Editing a nanobody against a VOC family protein

The target is a VOC family protein from Actinomycetes: MRVIRVMADLRVADVEAAKSFYTDYLGLSTEEFNMGWVARYTSPDSRANVQLVTRDATAPEDPVISVHVDDVEGAYEDAQKLGYEIVHPLT

The starting nanobody, numbered sequentially along its chain, is: EVQLVESGGGLVQPGGSLRLSCTTSTSLFGIDVLGWYRQAPGKQRELVASIIRSGFTGYADSMKGRFTISRDNARNTVFLEMNNLTTEDTAVYYCNALIAPDGLIAVNYWGQGTQVTVSS

In silico complex, binder last:
């Protein structure tokens, strides 16, 4: 298994008010999508990214990461072999 | 290309409940945002509820507490449970899948829609 991308979900009060820090100061200038309550900003030069989630959603109290891997089936089998909890089986 | 098929619409009385289903042609693990939209006669299509890959959900303000989005990754299915329906909820409901490739503009895929009619 190789991790291709890590995406962090960050709680913000308002996407439009918060985004300039990420886009202008941190240089995450590619807006992959924006639905108002959630938006993803990515570096044009790397895979660095954040996903901003508003208070009005069922946003987490703590940060949550999502991991994009090259072999989901292999990652699933490894998790089973290592004894990690499988919340949703792969089908 | 992703195909989406909605079902579960129909006629219901005010105060009633319905559960909509949407089956996708691809694994839900490959979809960044799953959503339900609706379009009432003479109105523009509006977002009702959506769920992102990590499981967080967003709802339009008027649907909070009445509507619930959920998913079954094993069956490639997303649901919309609608409670306390009123005549203002009458619309065609559309399933949507948003896929955002790295560094590219996201692509939206739509179902054909299912009619929900709330009438006495």
């Amino acid at each position: 298994m190789r991790v291709i991308r890590v995406m962090a979900d960050l709680r913000v009060a308002d996407v439009e008010a918060a985004k300039s820090f990420y886009t202008d100061y941190l240089g995450l200038s590619t807006e992959e999508f924006n639905m108002g309550w959630v938006a993803r900003y990515t570096s044009p030069d790397s895979r660095a990214n954040v996903q901003l989630v508003t208070r009005d959603a069922t946003a987490p109290e703590d940060p949550v990461i999502s991991v994009h891997v090259d072999d989901v089936e292999g990652a699933y089998e490894d998790a089973q072999k290592l004894g990690y909890e499988i919340v949703h089986p792969l089908t | 290309e992703v195909q989406l098929v909605e079902s579960g619409g129909g006629l219901v009385q005010p105060g009633g409940s319905l559960r909509l289903s949407c089956t996708t042609s691809t694994s839900l693990f490959g979809i960044d945002v799953l959503g339900w939209y609706r379009q009432a006669p003479g109105k523009q299509r509006e977002l009702v509820a959506s769920i992102i890959r990590s499981g967080f959900t967003g709802y339009a303000d008027s649907m909070k507490g009445r509507f619930t989005i959920s998913r079954d990754n094993a069956r490639n299915t997303v649901f919309l449970e609608m409670n306390n329906l009123t005549t203002e909820d009458t619309a065609v409901y559309y399933c949507n899948a948003l896929i955002a490739p790295d560094g590219l503009i996201a692509v939206n895929y739509w179902g054909q829609g299912t009619q929900v009619t709330v009438s006495s």

Every structure and outcome here is a computed prediction, and no binding has been measured.

We begin with p.Phe29Trp + p.Arg53Tyr + p.Phe56Trp. In the binder's CDR1, Phe29 has no lasting partner. In CDR2, Arg53 grazes target Met7, and Phe56 lies against target Asp9, Trp37, Ala59, Pro60 and Val64. The variant scores above the start and becomes our working design. Trp29 reaches target Val72 and Leu90, Tyr53 hydrogen-bonds to target Gln51 and Ser66, and Trp56 adds target Val53 and Thr58. Binder Asn73 also meets target Thr91, while binder Ser54 loses its hydrogen bond to target Asp9. The broad rings probably cover more surface, though no single edit can take the credit.

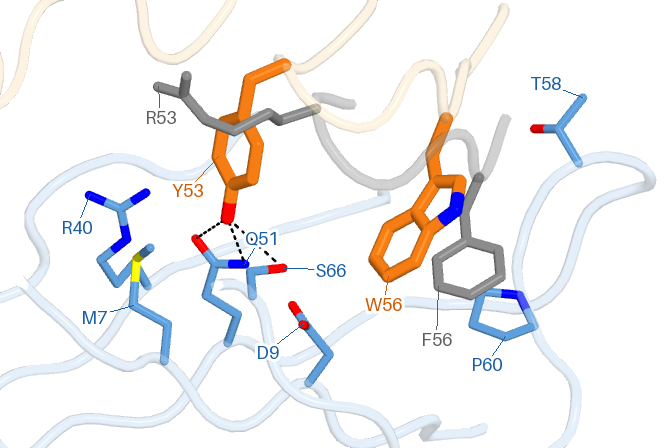
Edits p.Phe56Trp + p.Arg53Tyr, with old side chains gray, new ones orange, and target residues including Asp9, Gln51 and Ser66 blue. Throughout, dashed lines are the polar contacts of just the one model drawn; the description keeps to bonds found in a majority of the models.

Next comes p.Gly58Tyr, at a CDR2 glycine that only skims target Trp37 and Asp56. This scores above the working design and is carried forward. The new ring rests against both residues, probably filling space that glycine leaves empty. Binder Trp56 gives up target Trp37, but binder Ser50 settles against it, Tyr53 meets target Met7, and Thr57 gains a backbone hydrogen bond with target Thr58.

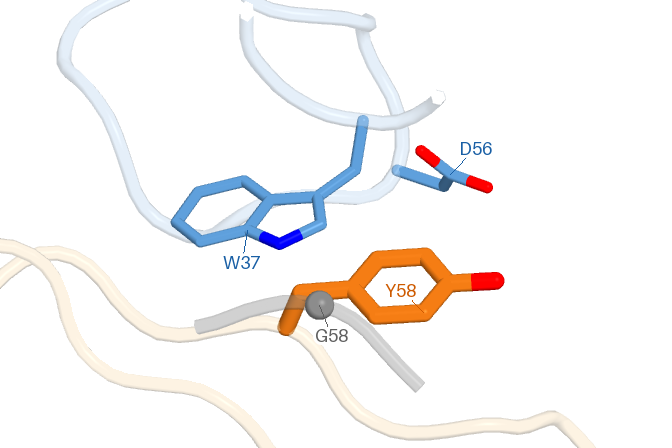
Edit p.Gly58Tyr beside target Trp37 and Asp56.

Now take p.Val33Met + p.Thr57Asn + p.Ile105Phe. Val33 sits against target Phe33 and Met35, Thr57 hydrogen-bonds to target Thr58 through backbone and side chain, and Ile105 in CDR3 brushes target Glu31 and Glu32. The combination scores below the working design. Met33 extends to target Trp37 and Val38, and Phe105 leans on target Glu31, but Asn57 keeps only the bond between backbones. Binder Tyr53 also loses its bond to target Gln51. The lost hydrogen bonds may outweigh the added packing.

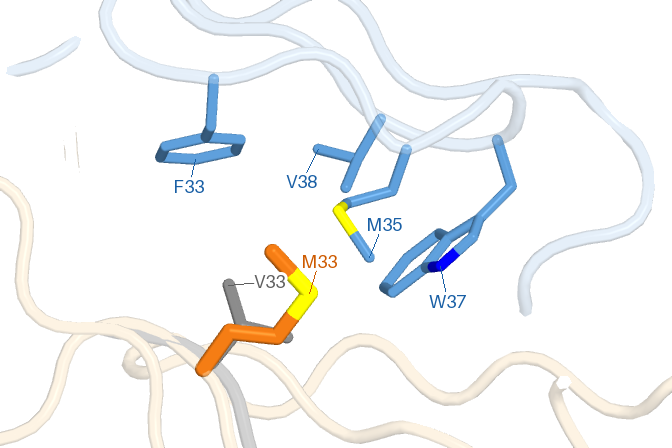
Edit p.Val33Met among target Phe33, Met35, Trp37 and Val38.

With p.Tyr53Phe + p.Gly55Arg + p.Thr57Pro, everything happens in CDR2. Tyr53 contacts target Met7 and Ser66 and bonds to Gln51, while Gly55 grazes target Thr58, the partner of Thr57. The result scores far below the working design. Phe53 keeps the packing but has no hydroxyl to bond with, Arg55 hardly reaches target Pro63, and Pro57 makes no stable contact. Proline lacks a backbone amide hydrogen, which makes it a plausible culprit, although this trial does not isolate it.

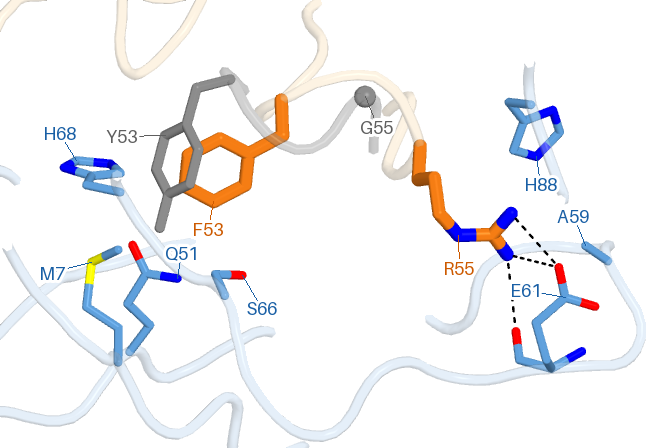
Edits p.Tyr53Phe + p.Gly55Arg, with target residues including Met7, Gln51 and Ser66.

Consider p.Thr57His + p.Tyr58Lys + p.Gly103Gln. Thr57 bonds to target Thr58, Tyr58 covers target Trp37 and Asp56, and Gly103 lightly touches target Arg5, Thr30, Glu32 and Thr42. Together the edits score below the working design. Lys58 keeps both neighbors and forms a salt bridge with target Asp56, and Gln103 reaches target Arg47 and the Ser46 backbone. His57, however, lacks threonine's side-chain hydrogen bond. That loss, or losing the tyrosine ring, may cost more than the new contacts return.

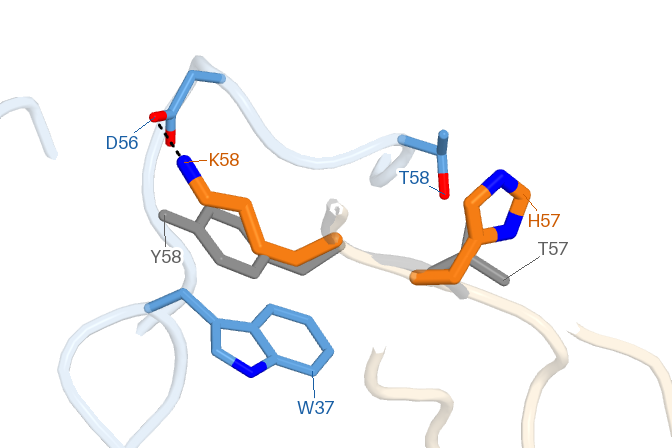
Edits p.Thr57His + p.Tyr58Lys near target Trp37, Asp56 and Thr58.

The edit p.Tyr53Glu replaces the ring that meets target Met7, Gln51 and Ser66. It scores below the working design. Glu53 only grazes target His68, and nearby contacts shift: binder Trp56 trades target Asp9 and Pro60 for Arg11, and binder Ser50 loses its bond to target Trp37. A flexible, charged side chain seems a poor substitute for a ring that both packs and hydrogen-bonds.

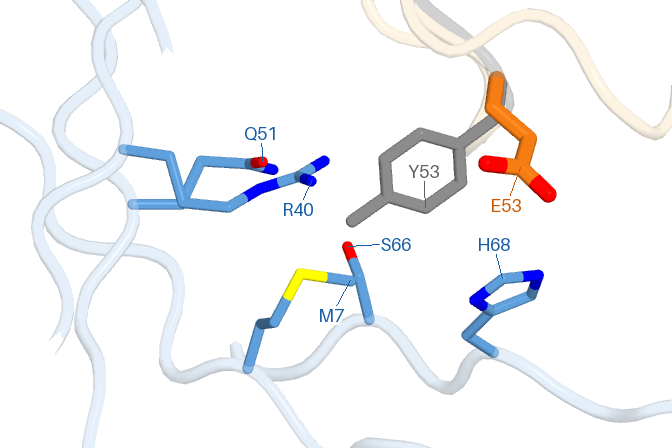
Edit p.Tyr53Glu with target Met7, Arg40, Gln51, Ser66 and His68.

Over in CDR3, p.Leu104Val shortens a residue in faint contact with target Glu32. It scores about level with the working design, so leucine stays. Valine makes the same faint contact, suggesting that the size of this hydrophobic group matters little.

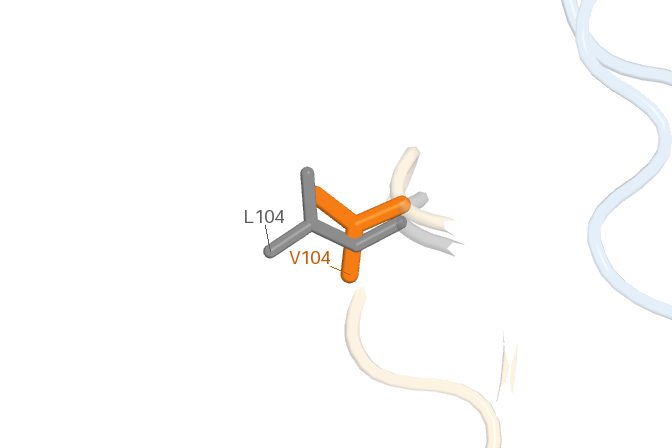
Edit p.Leu104Val, with no target residue close enough to draw.

What about p.Thr57Phe, which alters only the binder's partner for target Thr58? The variant scores below the working design. Phe57 rests on that residue and keeps the bond between backbones, but its other hydrogen bonds go, as does the one from binder Tyr53 to target Gln51. Threonine's small, hydroxyl-bearing side chain appears to matter in its own right.

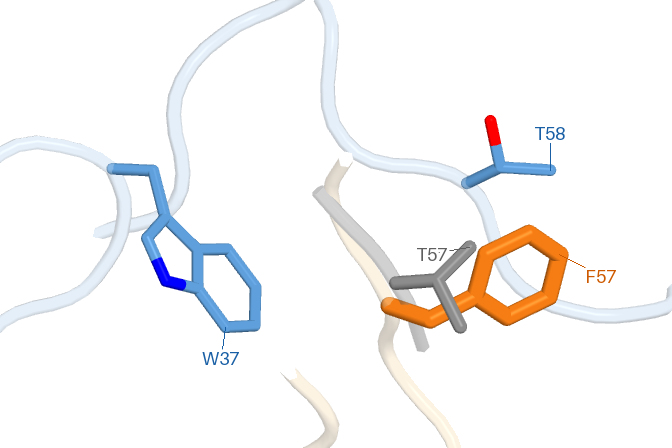
Edit p.Thr57Phe beside target Trp37 and Thr58.

Then we have p.Ser50Ala + p.Tyr58Met + p.Asp102Thr. Ser50 touches and hydrogen-bonds to target Trp37, Tyr58 lies on target Trp37 and Asp56, and Asp102 just reaches target Arg47. This set scores far below the working design. Ala50 keeps the touch without the bond, Met58 contacts target Trp37 and Arg55, and Thr102 meets target Arg5. Removing both a hydrogen bond and an aromatic neighbor from target Trp37 may be responsible, though the lost charge could contribute.

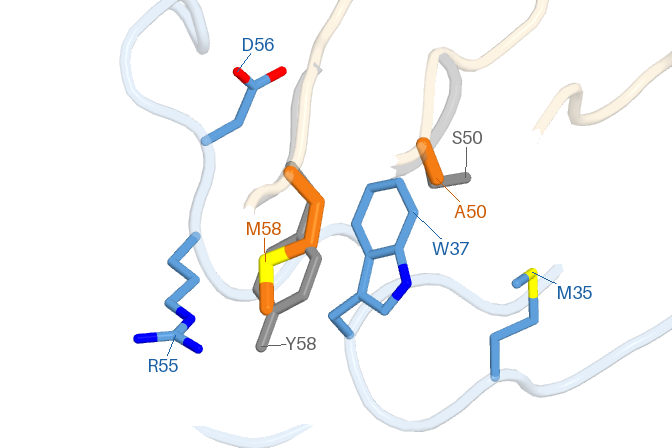
Edits p.Tyr58Met + p.Ser50Ala with target Met35, Trp37, Arg55 and Asp56.

In CDR1, p.Asp32Glu lengthens the acid that forms a salt bridge with target Arg40. The two versions score about the same, and aspartate stays. Binder Glu32 preserves the bridge, and binder Ile52 picks up target Val38. Charge seems to count for more than reach here.

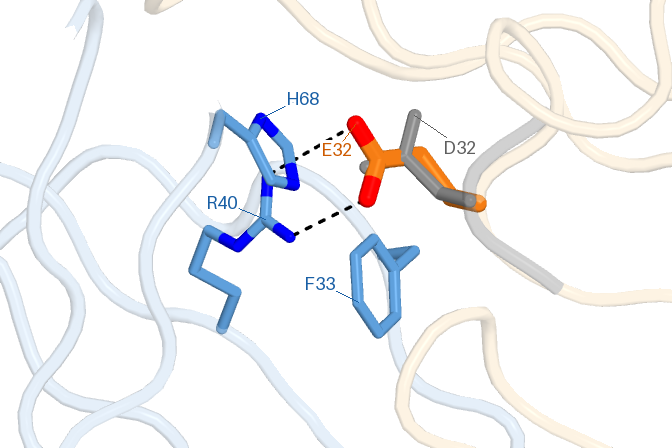
Edit p.Asp32Glu with target Phe33, Arg40 and His68.

The edit p.Ile105Leu moves a branch on a side chain that skims target Glu31 and Glu32. It scores below the working design. Leucine skims the same pair, so its own contacts offer no explanation. Binder Ala106 does come away from target Phe33, which may reflect a small shift in the loop.

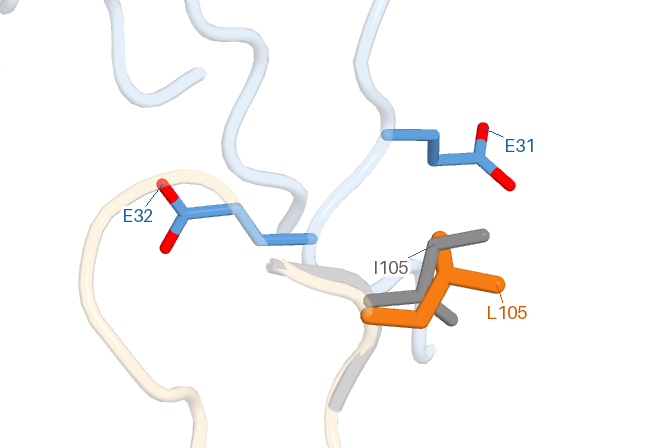
Edit p.Ile105Leu near target Glu31 and Glu32.

Back in CDR2, p.Trp56Ile replaces the ring spanning target Asp9, Val53, Ala59, Pro60 and Val64. This one scores far below the working design. Isoleucine holds only target Ala59, and binder Ser50 loses its bond to target Trp37. A compact hydrophobic group apparently cannot cover this wide, largely nonpolar patch.

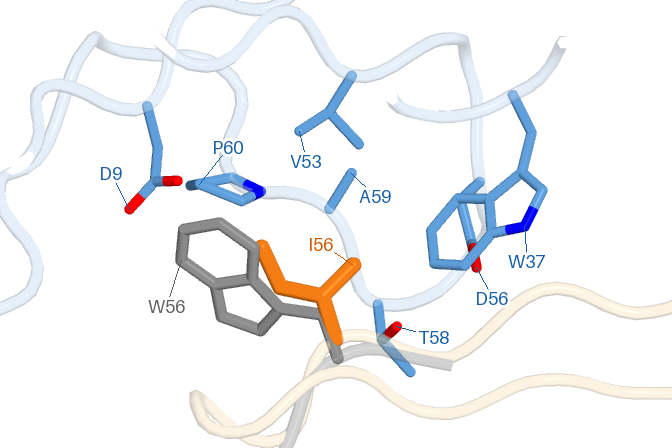
Edit p.Trp56Ile, with target residues including Asp9, Val53, Ala59 and Pro60.

The trial p.Asp32Ile + p.Trp56Leu + p.Tyr58Phe involves the salt bridge to target Arg40, the ring on that same patch, and the ring on target Trp37 and Asp56. It scores far below the working design. The binder cannot be placed reliably, so there are no new contacts to read. Losing the charge and the large ring together is a plausible cause.

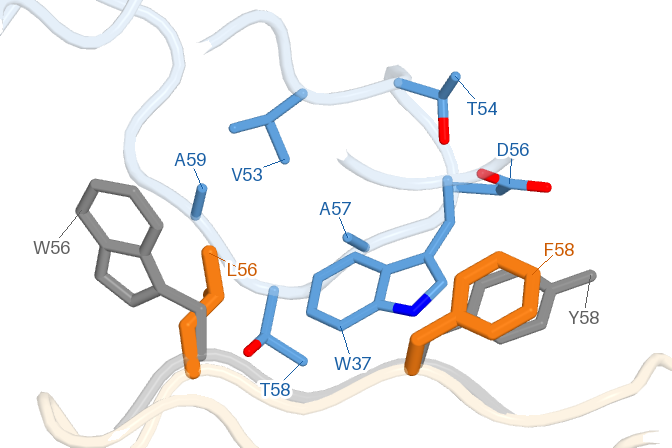
Edits p.Trp56Leu + p.Tyr58Phe laid onto the earlier design's pose, near target Trp37, Val53, Asp56 and Ala59.

With p.Leu104Ser we return to the leucine that grazes target Glu32. The variant scores above the working design and takes its place. Serine touches that glutamate just as lightly, while Tyr37 in the binder's framework gains contact with target Met35. The local contacts do not explain the gain; perhaps a small polar residue suits the loop better than leucine or valine.

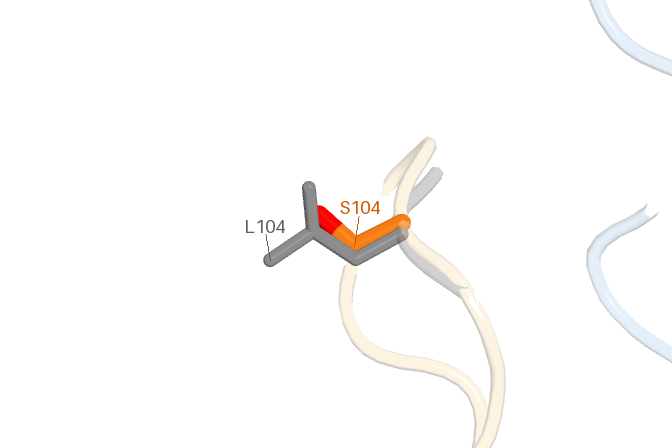
Edit p.Leu104Ser, with no target residue within drawing distance.

Next is p.Ser50Leu + p.Tyr58Glu + p.Ala100Tyr. Ser50 and Tyr58 both contact target Trp37, Tyr58 also meets target Asp56, and Ala100 sits on target Phe33. The trio scores far below the working design, and the prediction yields no trustworthy arrangement of the complex. Bulk at two small positions may crowd the interface, and Glu58 may repel target Asp56, but we cannot separate these effects.

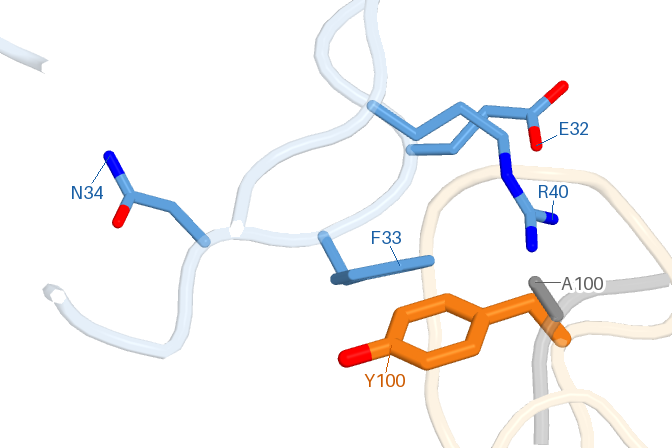
Edit p.Ala100Tyr with target Glu32, Phe33, Asn34 and Arg40.

Now p.Tyr53Arg + p.Trp56Phe + p.Ser104Leu restores three starting residues. Tyr53 at this stage contacts target Met7 and His68 and bonds to Ser66, Trp56 covers the patch around target Pro60, and Ser104 brushes target Glu32. The variant scores far below the working design. Phe56 still covers the patch and Leu104 remains peripheral, but Arg53 lands near target Arg40, and binder Trp29 and Tyr37 lose their contacts. Repulsion between the arginines may be part of the reason.

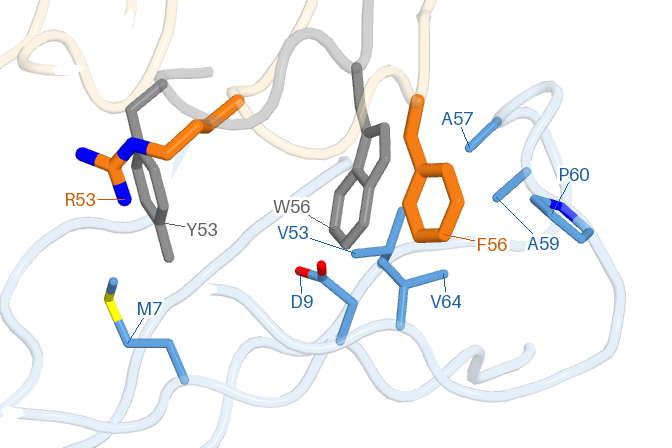
Edits p.Trp56Phe + p.Tyr53Arg, with target residues including Met7, Asp9, Pro60 and Val64.

The edit p.Val33Ile adds a carbon to the residue lying on target Phe33 and Met35. It scores roughly even with the working design and is not kept. Isoleucine retains both partners, while binder Tyr37 loses target Met35. There seems to be room for the extra carbon but little use for it.

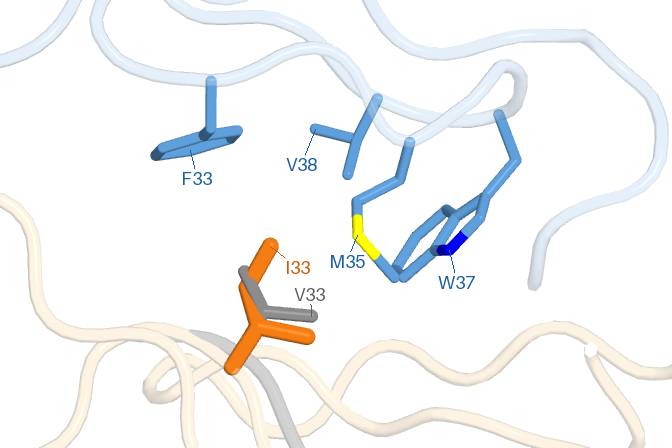
Edit p.Val33Ile among target Phe33, Met35, Trp37 and Val38.

Take p.Tyr53Thr + p.Gly103Lys + p.Ile105Arg. Tyr53 engages target Met7, Ser66 and His68, while the two CDR3 residues skim the strand around target Glu32. These edits score far below the working design. Thr53 has no lasting contact, Lys103 hydrogen-bonds with target Glu32 and the Ser46 backbone, and Arg105 forms no salt bridge with the nearby glutamates. Binder Tyr37 and Ala106 also lose packing. Threonine is probably too short to stand in for tyrosine, though the other edits may share the blame.

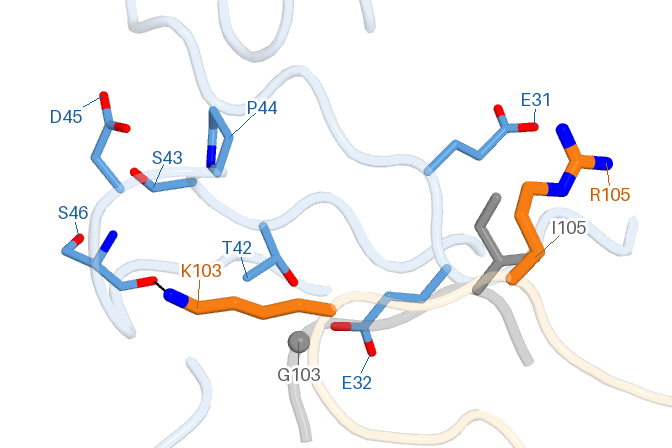
Edits p.Gly103Lys + p.Ile105Arg, with target residues including Glu31, Glu32 and Ser46.

The edit p.Ser50Tyr changes the serine that touches and hydrogen-bonds to target Trp37. It scores far below the working design, and no dependable binding position emerges. Tyrosine also carries a hydroxyl, but on a ring that probably cannot fit here.

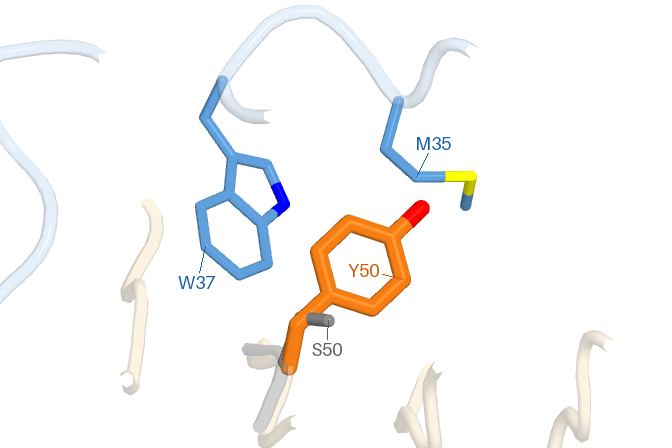
Edit p.Ser50Tyr beside target Met35 and Trp37.

The best design overall carries p.Phe29Trp + p.Arg53Tyr + p.Phe56Trp + p.Gly58Tyr + p.Leu104Ser. It scores far above the start, and its interface is predicted with moderate confidence.

Its sequence is: EVQLVESGGGLVQPGGSLRLSCTTSTSLWGIDVLGWYRQAPGKQRELVASIIYSGWTYYADSMKGRFTISRDNARNTVFLEMNNLTTEDTAVYYCNALIAPDGSIAVNYWGQGTQVTVSS

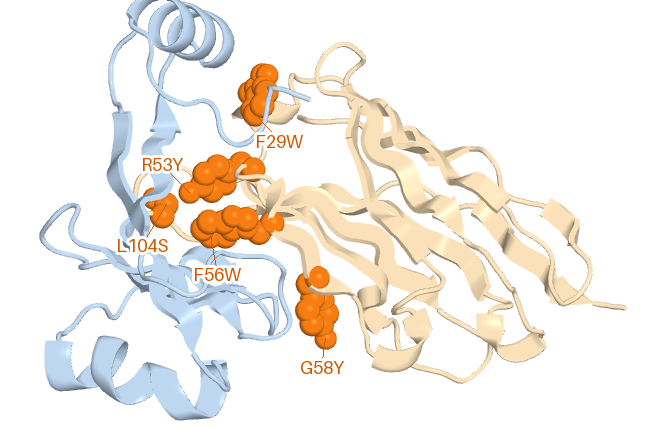
The final complex, with the target pale blue, the binder pale orange, and side chains that differ from the start as orange spheres.

So what does this target want from a binder? The predictions favor an interface centered on CDR2. That means a small hydrogen-bonding serine at 50 against target Trp37, a tyrosine at 53 offering ring and hydroxyl around target Met7 and Ser66, and a broad tryptophan at 56 on the patch around target Pro60. It also means a threonine at 57 bonding to target Thr58, and a tyrosine at 58 over target Trp37 and Asp56.

Around that center, they favor an acid at binder position 32 facing target Arg40, and a modest hydrophobic residue at 33. In the modelled complex, binder Leu98, Ala100 and Ala106 gather on target Phe33, and binder Asp102 pairs with target Arg5 and Arg47. Binder Trp29 reaches target Val72 and Leu90, although it is never tested alone. Serine at 104 and isoleucine at 105 are preferred for less clear reasons. The changes to avoid, on these predictions, are adding bulk at 50, replacing the ring at 53 with a charged or short side chain, shrinking 56, and giving up the side-chain hydrogen bond at 57.